Fitting a minibinder to an Rrf2 family regulator

The binder covers a largely hydrophobic stretch of helices and loops, bordered by charged side chains, on an Rrf2 family transcriptional regulator from Halobacteriovoraceae. All structures and binding effects described here are inferred by computation, not observed.

Target: MKKNSRTSVAIHSVLHLSMMDRPVTSEELGQCQNTNPVMIRRILGDLKKAEIVDSEKGHGGGWILLKSPKAITFQDIFMALNDSLLPSPIELDEGENCLIMKEICSTMDEFLDEAEILLAKKLSKITIQSLINQIPKTN

Starting binder, 85 residues: SSKKYRKRMKYFNQVKPAFAALASLGKIVTDEEFLNLLDKLYEKLKKIKEKADEEEAEFVQMLIDLTEFYKKLMEEYYKKKKAKQ

A model of the two together, with the target as the first chain:
Amino acid sequence: MKKNSRTSVAIHSVLHLSMMDRPVTSEELGQCQNTNPVMIRRILGDLKKAEIVDSEKGHGGGWILLKSPKAITFQDIFMALNDSLLPSPIELDEGENCLIMKEICSTMDEFLDEAEILLAKKLSKITIQSLINQIPKTN
Amino acid sequence: SSKKYRKRMKYFNQVKPAFAALASLGKIVTDEEFLNLLDKLYEKLKKIKEKADEEEAEFVQMLIDLTEFYKKLMEEYYKKKKAKQ
């Protein structure tokens, strides 16, 4: 991914939660990732809607993980965040009599849709735990 | 015209990130099926080029070149992955 995307924040937050035997606040997760706690709450809220995490109120409250990183796939995170895997180009509109350009756009859209489906299928087999083993941790 | 050229380049510049995303994610999951999808696209674009006028054909060729570049890149990923086991 290009940088600290919403997906990257979600993956690192899930990892952090999996290492703790206690709820973790949005402030703590934000500090570890140098990310605004408001952004953390939005992302974790989406994961909560997808039943990947939950929140606990009160003293000592915060976010908790409902599923092991071994049970959460890369595709699960994308689906929870309502992100598409591939960006879509804006339709190329050159007017009424541009049949070739319309055929190009249709052809490209079909390809990107098929590629999205294939990626989703393959990434649904890759767990967050396996991705964590590929991320360098050194300072 | 320059207006059509700008619209086509804007579209092309939106397509490039989609291919880059496909390559990045496809590197993780490298699979013959991705090569087949790129081949299918390549052949379809070649057929569209045959029907196109000179300026249209030039634009389609840019998309063909982009497709071929990423197909070769994905082939390299697949070869390297198979060689490691």

Each round alters the incumbent, the best design so far, and is compared with it. Swaps are always in the binder.

Q: Round 1 makes Ser24→Tyr in helix 1 and Glu33→Arg in helix 2. What happens?

A: Predicted affinity is about the same, so the incumbent stays. Tyr24, like the serine, only grazes the target. Arg33 still lies against target Leu118, but replaces a salt bridge to Lys122 with a like charge nearby. That bridge appears dispensable in this pairing.

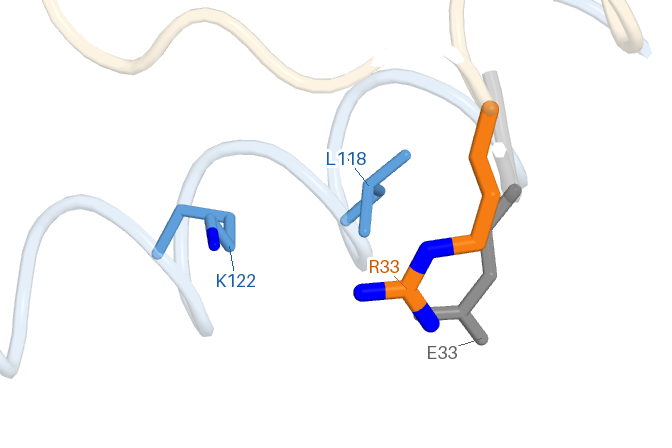
Glu33→Arg beside target Leu118 and Lys122, with the old side chain gray, the new one orange and target residues blue. These views use one predicted model apiece and draw its polar contacts as dashes; the text goes by what most predictions agree on, which may be fewer bonds.

Q: What follows from Tyr5→Glu in helix 1 and Phe34→Leu in helix 2?

A: The pair is predicted to leave binding essentially unchanged and is dropped. Neither residue at position 5 makes lasting target contact. Phe34 reaches target Leu118, Leu119 and Lys122, whereas leucine keeps only Leu118, suggesting that a smaller hydrophobic group can suffice.

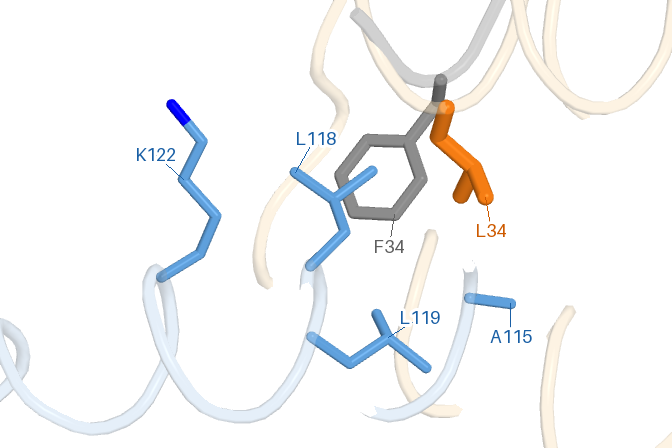
Phe34→Leu with target Ala115, Leu118, Leu119 and Lys122.

Q: How do Lys3→Glu in helix 1 and Glu56→Gln in helix 3 fare?

A: The variant is predicted to bind about as well, and the incumbent remains. The charge reversal at position 3 lies outside the interface. Gln56 retains target Ile100 but loses Met101; since glutamate forms no salt bridge here, its charge may matter little.

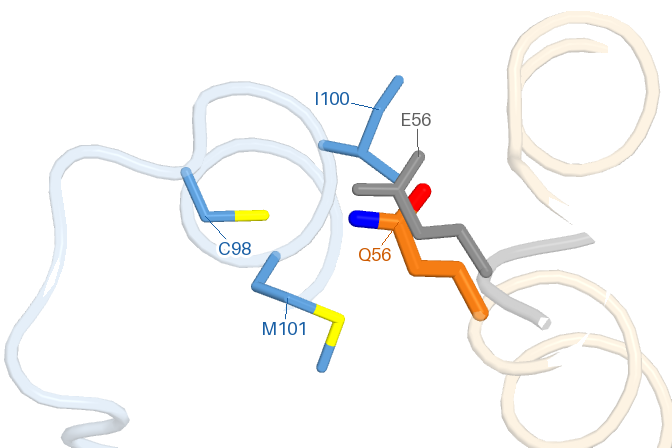
Glu56→Gln with target Cys98, Ile100 and Met101.

Q: What does Ala18→Gly do in helix 1?

A: Predicted affinity hardly moves, and alanine stays. Its methyl group rests against target Pro87 and Leu112, which glycine only brushes. That small contact seems to contribute little.

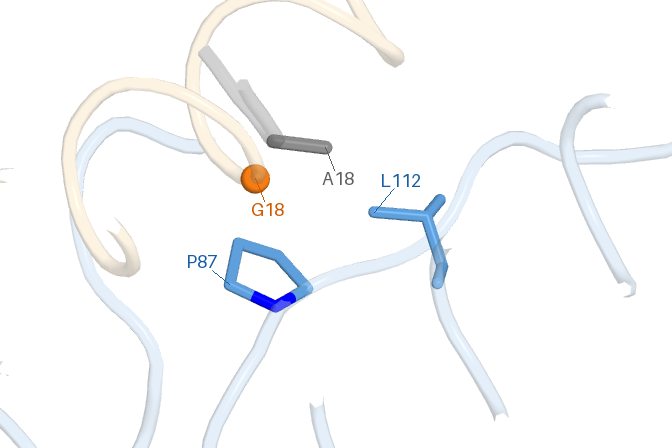
Ala18→Gly with target Pro87 and Leu112.

Q: Round 5 combines Leu45→Glu in helix 2 with Leu63→Pro in helix 3. What is the effect?

A: No real change in binding is predicted, so neither is kept. Both leucines sit at the fringe of the interface. Glu45 now meets target Ile104, and Pro63 meets Ile104 and Met108. Binder Tyr11 gains hydrogen bonds to target Cys105 and Asp109 but leaves Met108, so gains and losses may cancel.

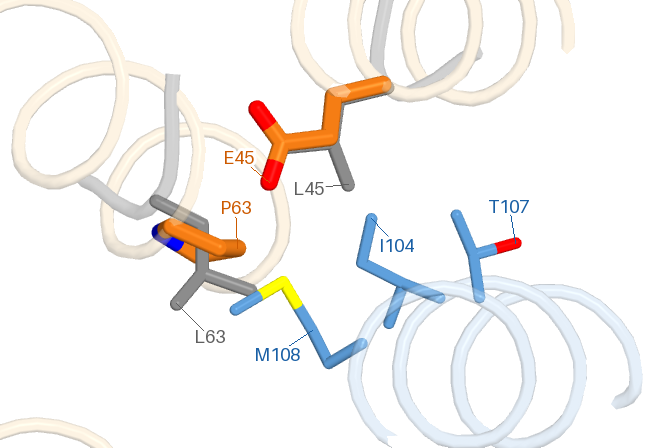
Leu63→Pro and Leu45→Glu with target Ile104, Thr107 and Met108.

Q: What comes of Ala18→Phe in helix 1 with Ile48→Arg in helix 2?

A: Together they are predicted to impair binding severely and are discarded. Phe18 trades target Pro87 for Met108 and Phe111, keeping Leu112. Arg48 hydrogen-bonds to target Thr107 but gives up isoleucine's hydrophobic contact with Ile104, and binder Lys51 loses its salt bridge to Glu103. Crowding by the ring, the new charge, or both could be responsible.

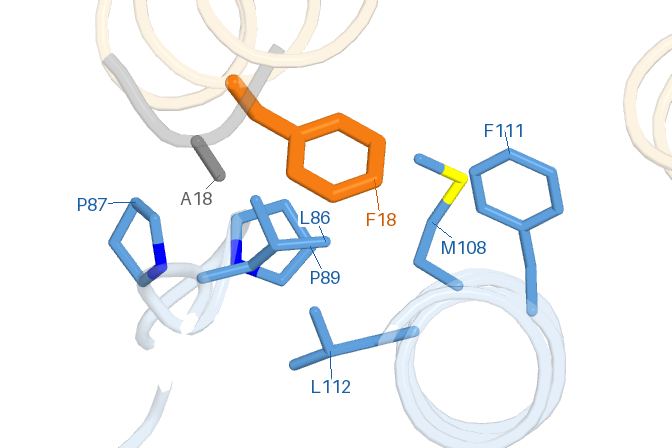
Ala18→Phe among target Pro87, Met108, Phe111 and Leu112.

Q: How does Arg8→Lys in helix 1 compare?

A: Predicted affinity is similar, and arginine remains. Lysine keeps target Met101 but loses Leu92 and the salt bridge to Glu94. Binder Lys7 gains a bridge to target Asp93, which may compensate.

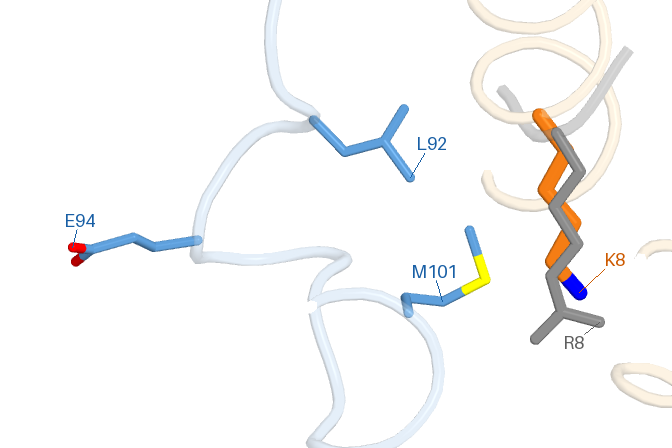
Arg8→Lys with target Leu92, Glu94 and Met101.

Q: Round 8 pairs Lys7→Ala with Leu25→Pro, both in helix 1. What results?

A: This variant is predicted to bind more tightly and becomes the incumbent, carrying both swaps forward. Ala7 touches target Asp93 without lysine's hydrogen bond to its backbone. Pro25 gives up Phe74, Leu85 and Leu123, keeps Leu119 and gains Phe78. Binder Ile28 now contacts Phe78 and Leu123, and Gln14 hydrogen-bonds to the backbone of Glu91. Proline can bend a helix and may reseat this one, although the round cannot separate the swaps.

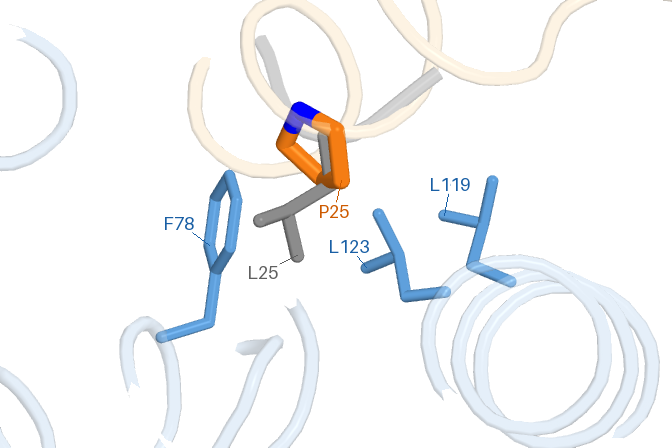
Leu25→Pro with target Phe78, Leu119 and Leu123, the old binder laid onto the new pose.

Q: What about Arg8→His in helix 1?

A: The complex is predicted to be about as stable, and the swap is dropped. Arginine now forms its salt bridge with target Glu96; histidine loses this but keeps Met101. As with lysine, a bridge from this position seems optional.

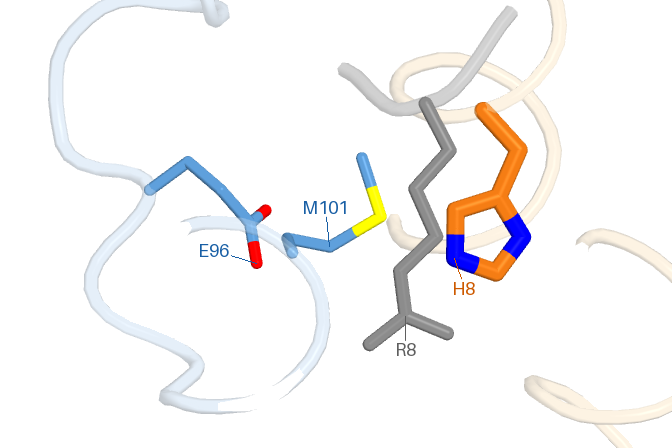
Arg8→His with target Glu96 and Met101.

Q: What does Ile28→Lys do in helix 1?

A: Predicted affinity is far lower, so isoleucine stays. It nestles among target Phe74, Phe78 and Leu123. The lysine variant cannot be placed reliably, leaving its contacts unknown, but burying a charge in this oily patch is a plausible cause.

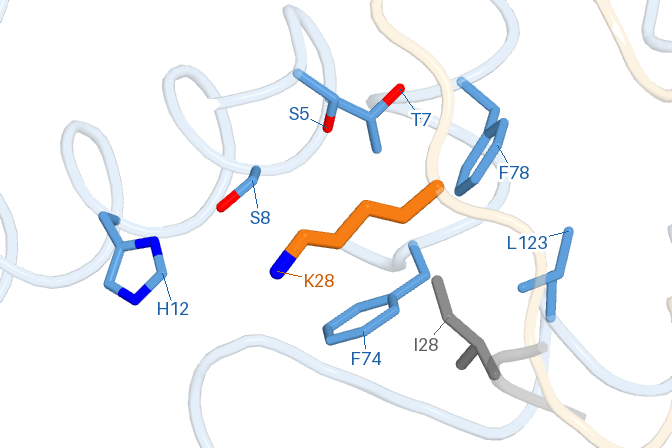
Ile28→Lys near target Phe74, Phe78 and Leu123, the variant laid onto the earlier design's pose.

Q: And Leu41→Glu in helix 2?

A: It is predicted to destabilize the complex greatly and is rejected. Leucine covers target Met108 and Phe111. No trustworthy arrangement emerges for the variant; presumably these nonpolar residues cannot repay a carboxylate for the water it must shed.

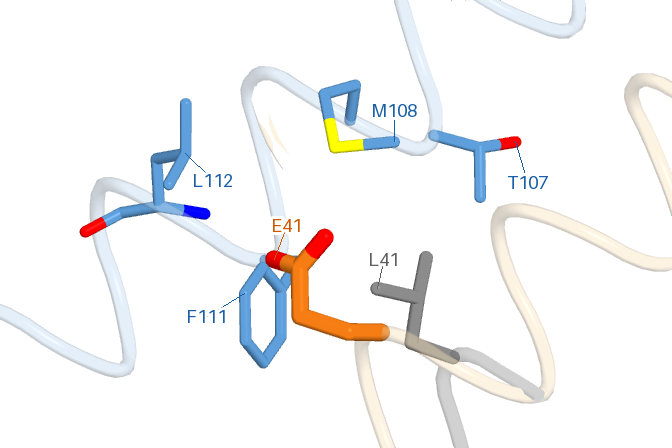
Leu41→Glu near target Met108 and Phe111, the variant laid onto the earlier design's pose.

Q: Round 12 makes Ser24→Glu in helix 1. How does it fare?

A: The swap is predicted to improve binding and joins the incumbent. Serine only skims target Thr7 and Phe78. The longer glutamate lies against both and hydrogen-bonds to Ser5 and Thr7. Its reach and these polar partners probably explain the gain.

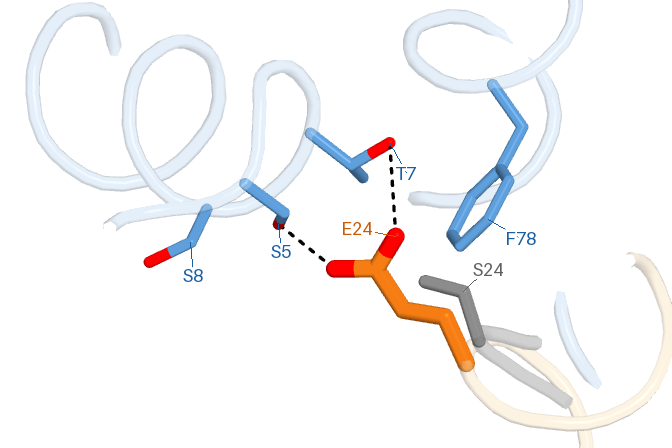
Ser24→Glu with target Ser5, Thr7, Ser8 and Phe78.

Q: What happens when Pro25→Leu restores the starting residue in helix 1?

A: The design is predicted to bind more weakly, so proline stays. Leucine keeps target Leu119 but exchanges Phe78 for Leu85. Binder Glu24 loses its hydrogen bonds to Ser5 and Thr7, gaining one to the backbone of Lys2. Proline may therefore help by positioning its neighbor.

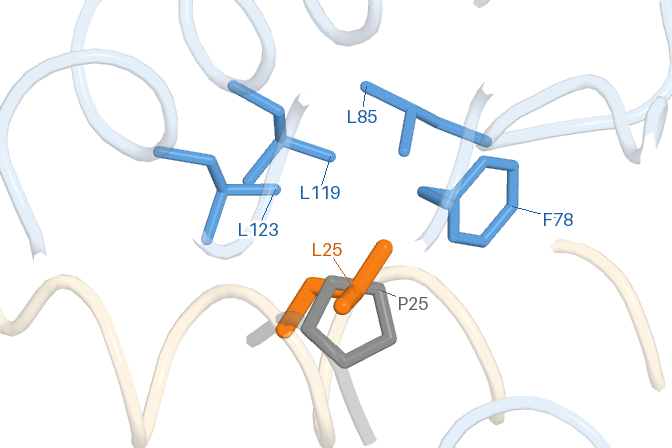
Pro25→Leu with target Phe78, Leu85, Leu119 and Leu123.

Q: What is the effect of Gly26→Met in helix 1?

A: Predicted affinity is lower, and glycine remains. Methionine makes fuller contact with target Leu119, but binder Ala18 loses Pro87, Leu22 shifts from Phe111 to Ala115, and Glu24 loses its hydrogen bond to Thr7. The added bulk seems to displace the helix.

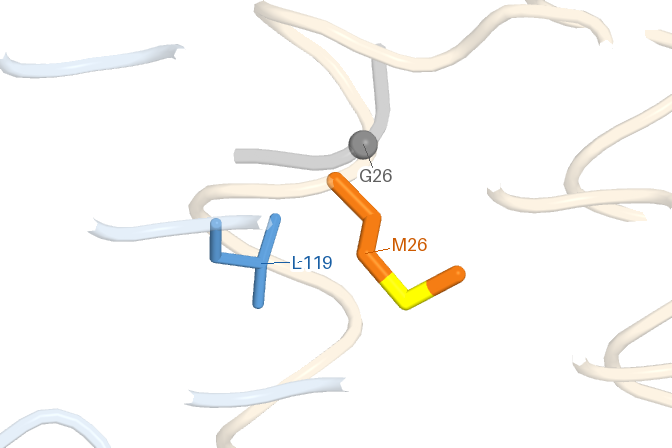
Gly26→Met beside target Leu119.

Q: How does Phe59→Leu in helix 3 turn out?

A: Binding is predicted to be much the same, and the incumbent stands. The ring lies against target Met101 and Ile104, while leucine makes no persistent contact. Those contacts appear to add little.

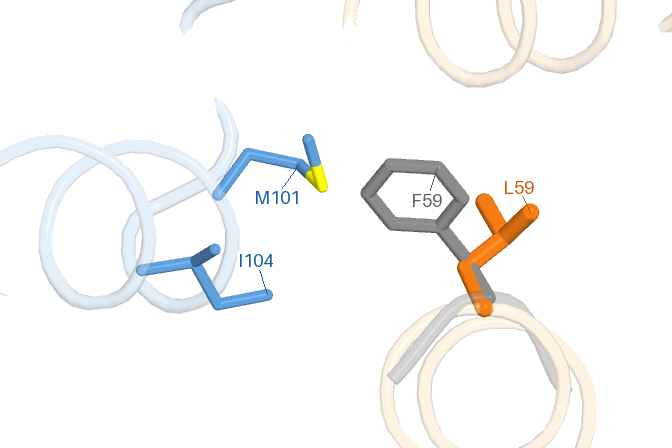
Phe59→Leu with target Met101 and Ile104.

Q: What follows from Pro25→Phe in helix 1?

A: This variant is predicted to bind worse and is set aside. Phenylalanine reaches target Thr7, Leu85, Leu119 and Leu123, but loses Phe78. As with leucine, binder Glu24 no longer hydrogen-bonds to Ser5 and Thr7, suggesting that extra hydrophobic contact cannot make up for dislodging it.

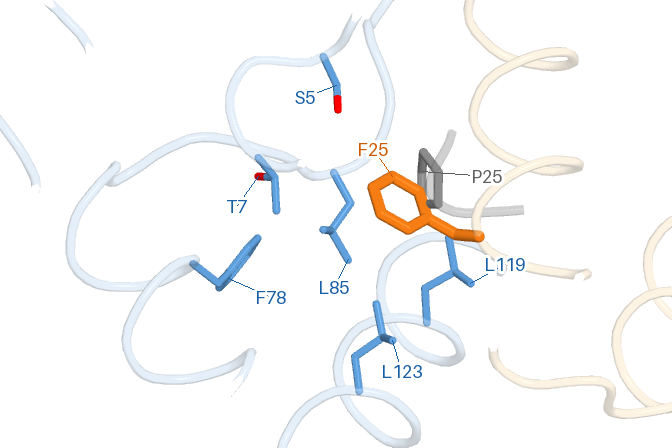
Pro25→Phe with target Ser5, Thr7, Phe78, Leu85, Leu119 and Leu123.

The best design overall comes from round 12 and carries Lys7→Ala, Ser24→Glu and Leu25→Pro. It is predicted to bind better than the starting binder, with a confidently modelled interface.

Final binder: SSKKYRARMKYFNQVKPAFAALAEPGKIVTDEEFLNLLDKLYEKLKKIKEKADEEEAEFVQMLIDLTEFYKKLMEEYYKKKKAKQ

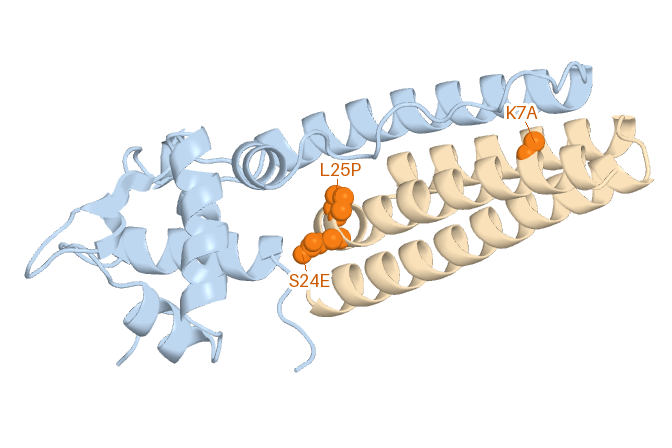
The whole final complex, with the target pale blue, the binder pale orange and the side chains that differ from the start as orange spheres.

For this target, the predictions favor hydrophobic side chains at binder position 28, facing target Phe74, Phe78 and Leu123, and at position 41, facing Met108 and Phe111. They also favor Glu24 reaching target Ser5 and Thr7, followed by compact Pro25 and Gly26. Binder Tyr11, Phe19, Leu22 and Leu37 add contacts, though none is tested by a swap. Positions 8, 33, 34, 56 and 59 tolerate the changes tried.

The predictions argue against charge at binder positions 28 and 41, leucine or phenylalanine at 25, methionine at 26, and the combination of Phe18 with Arg48.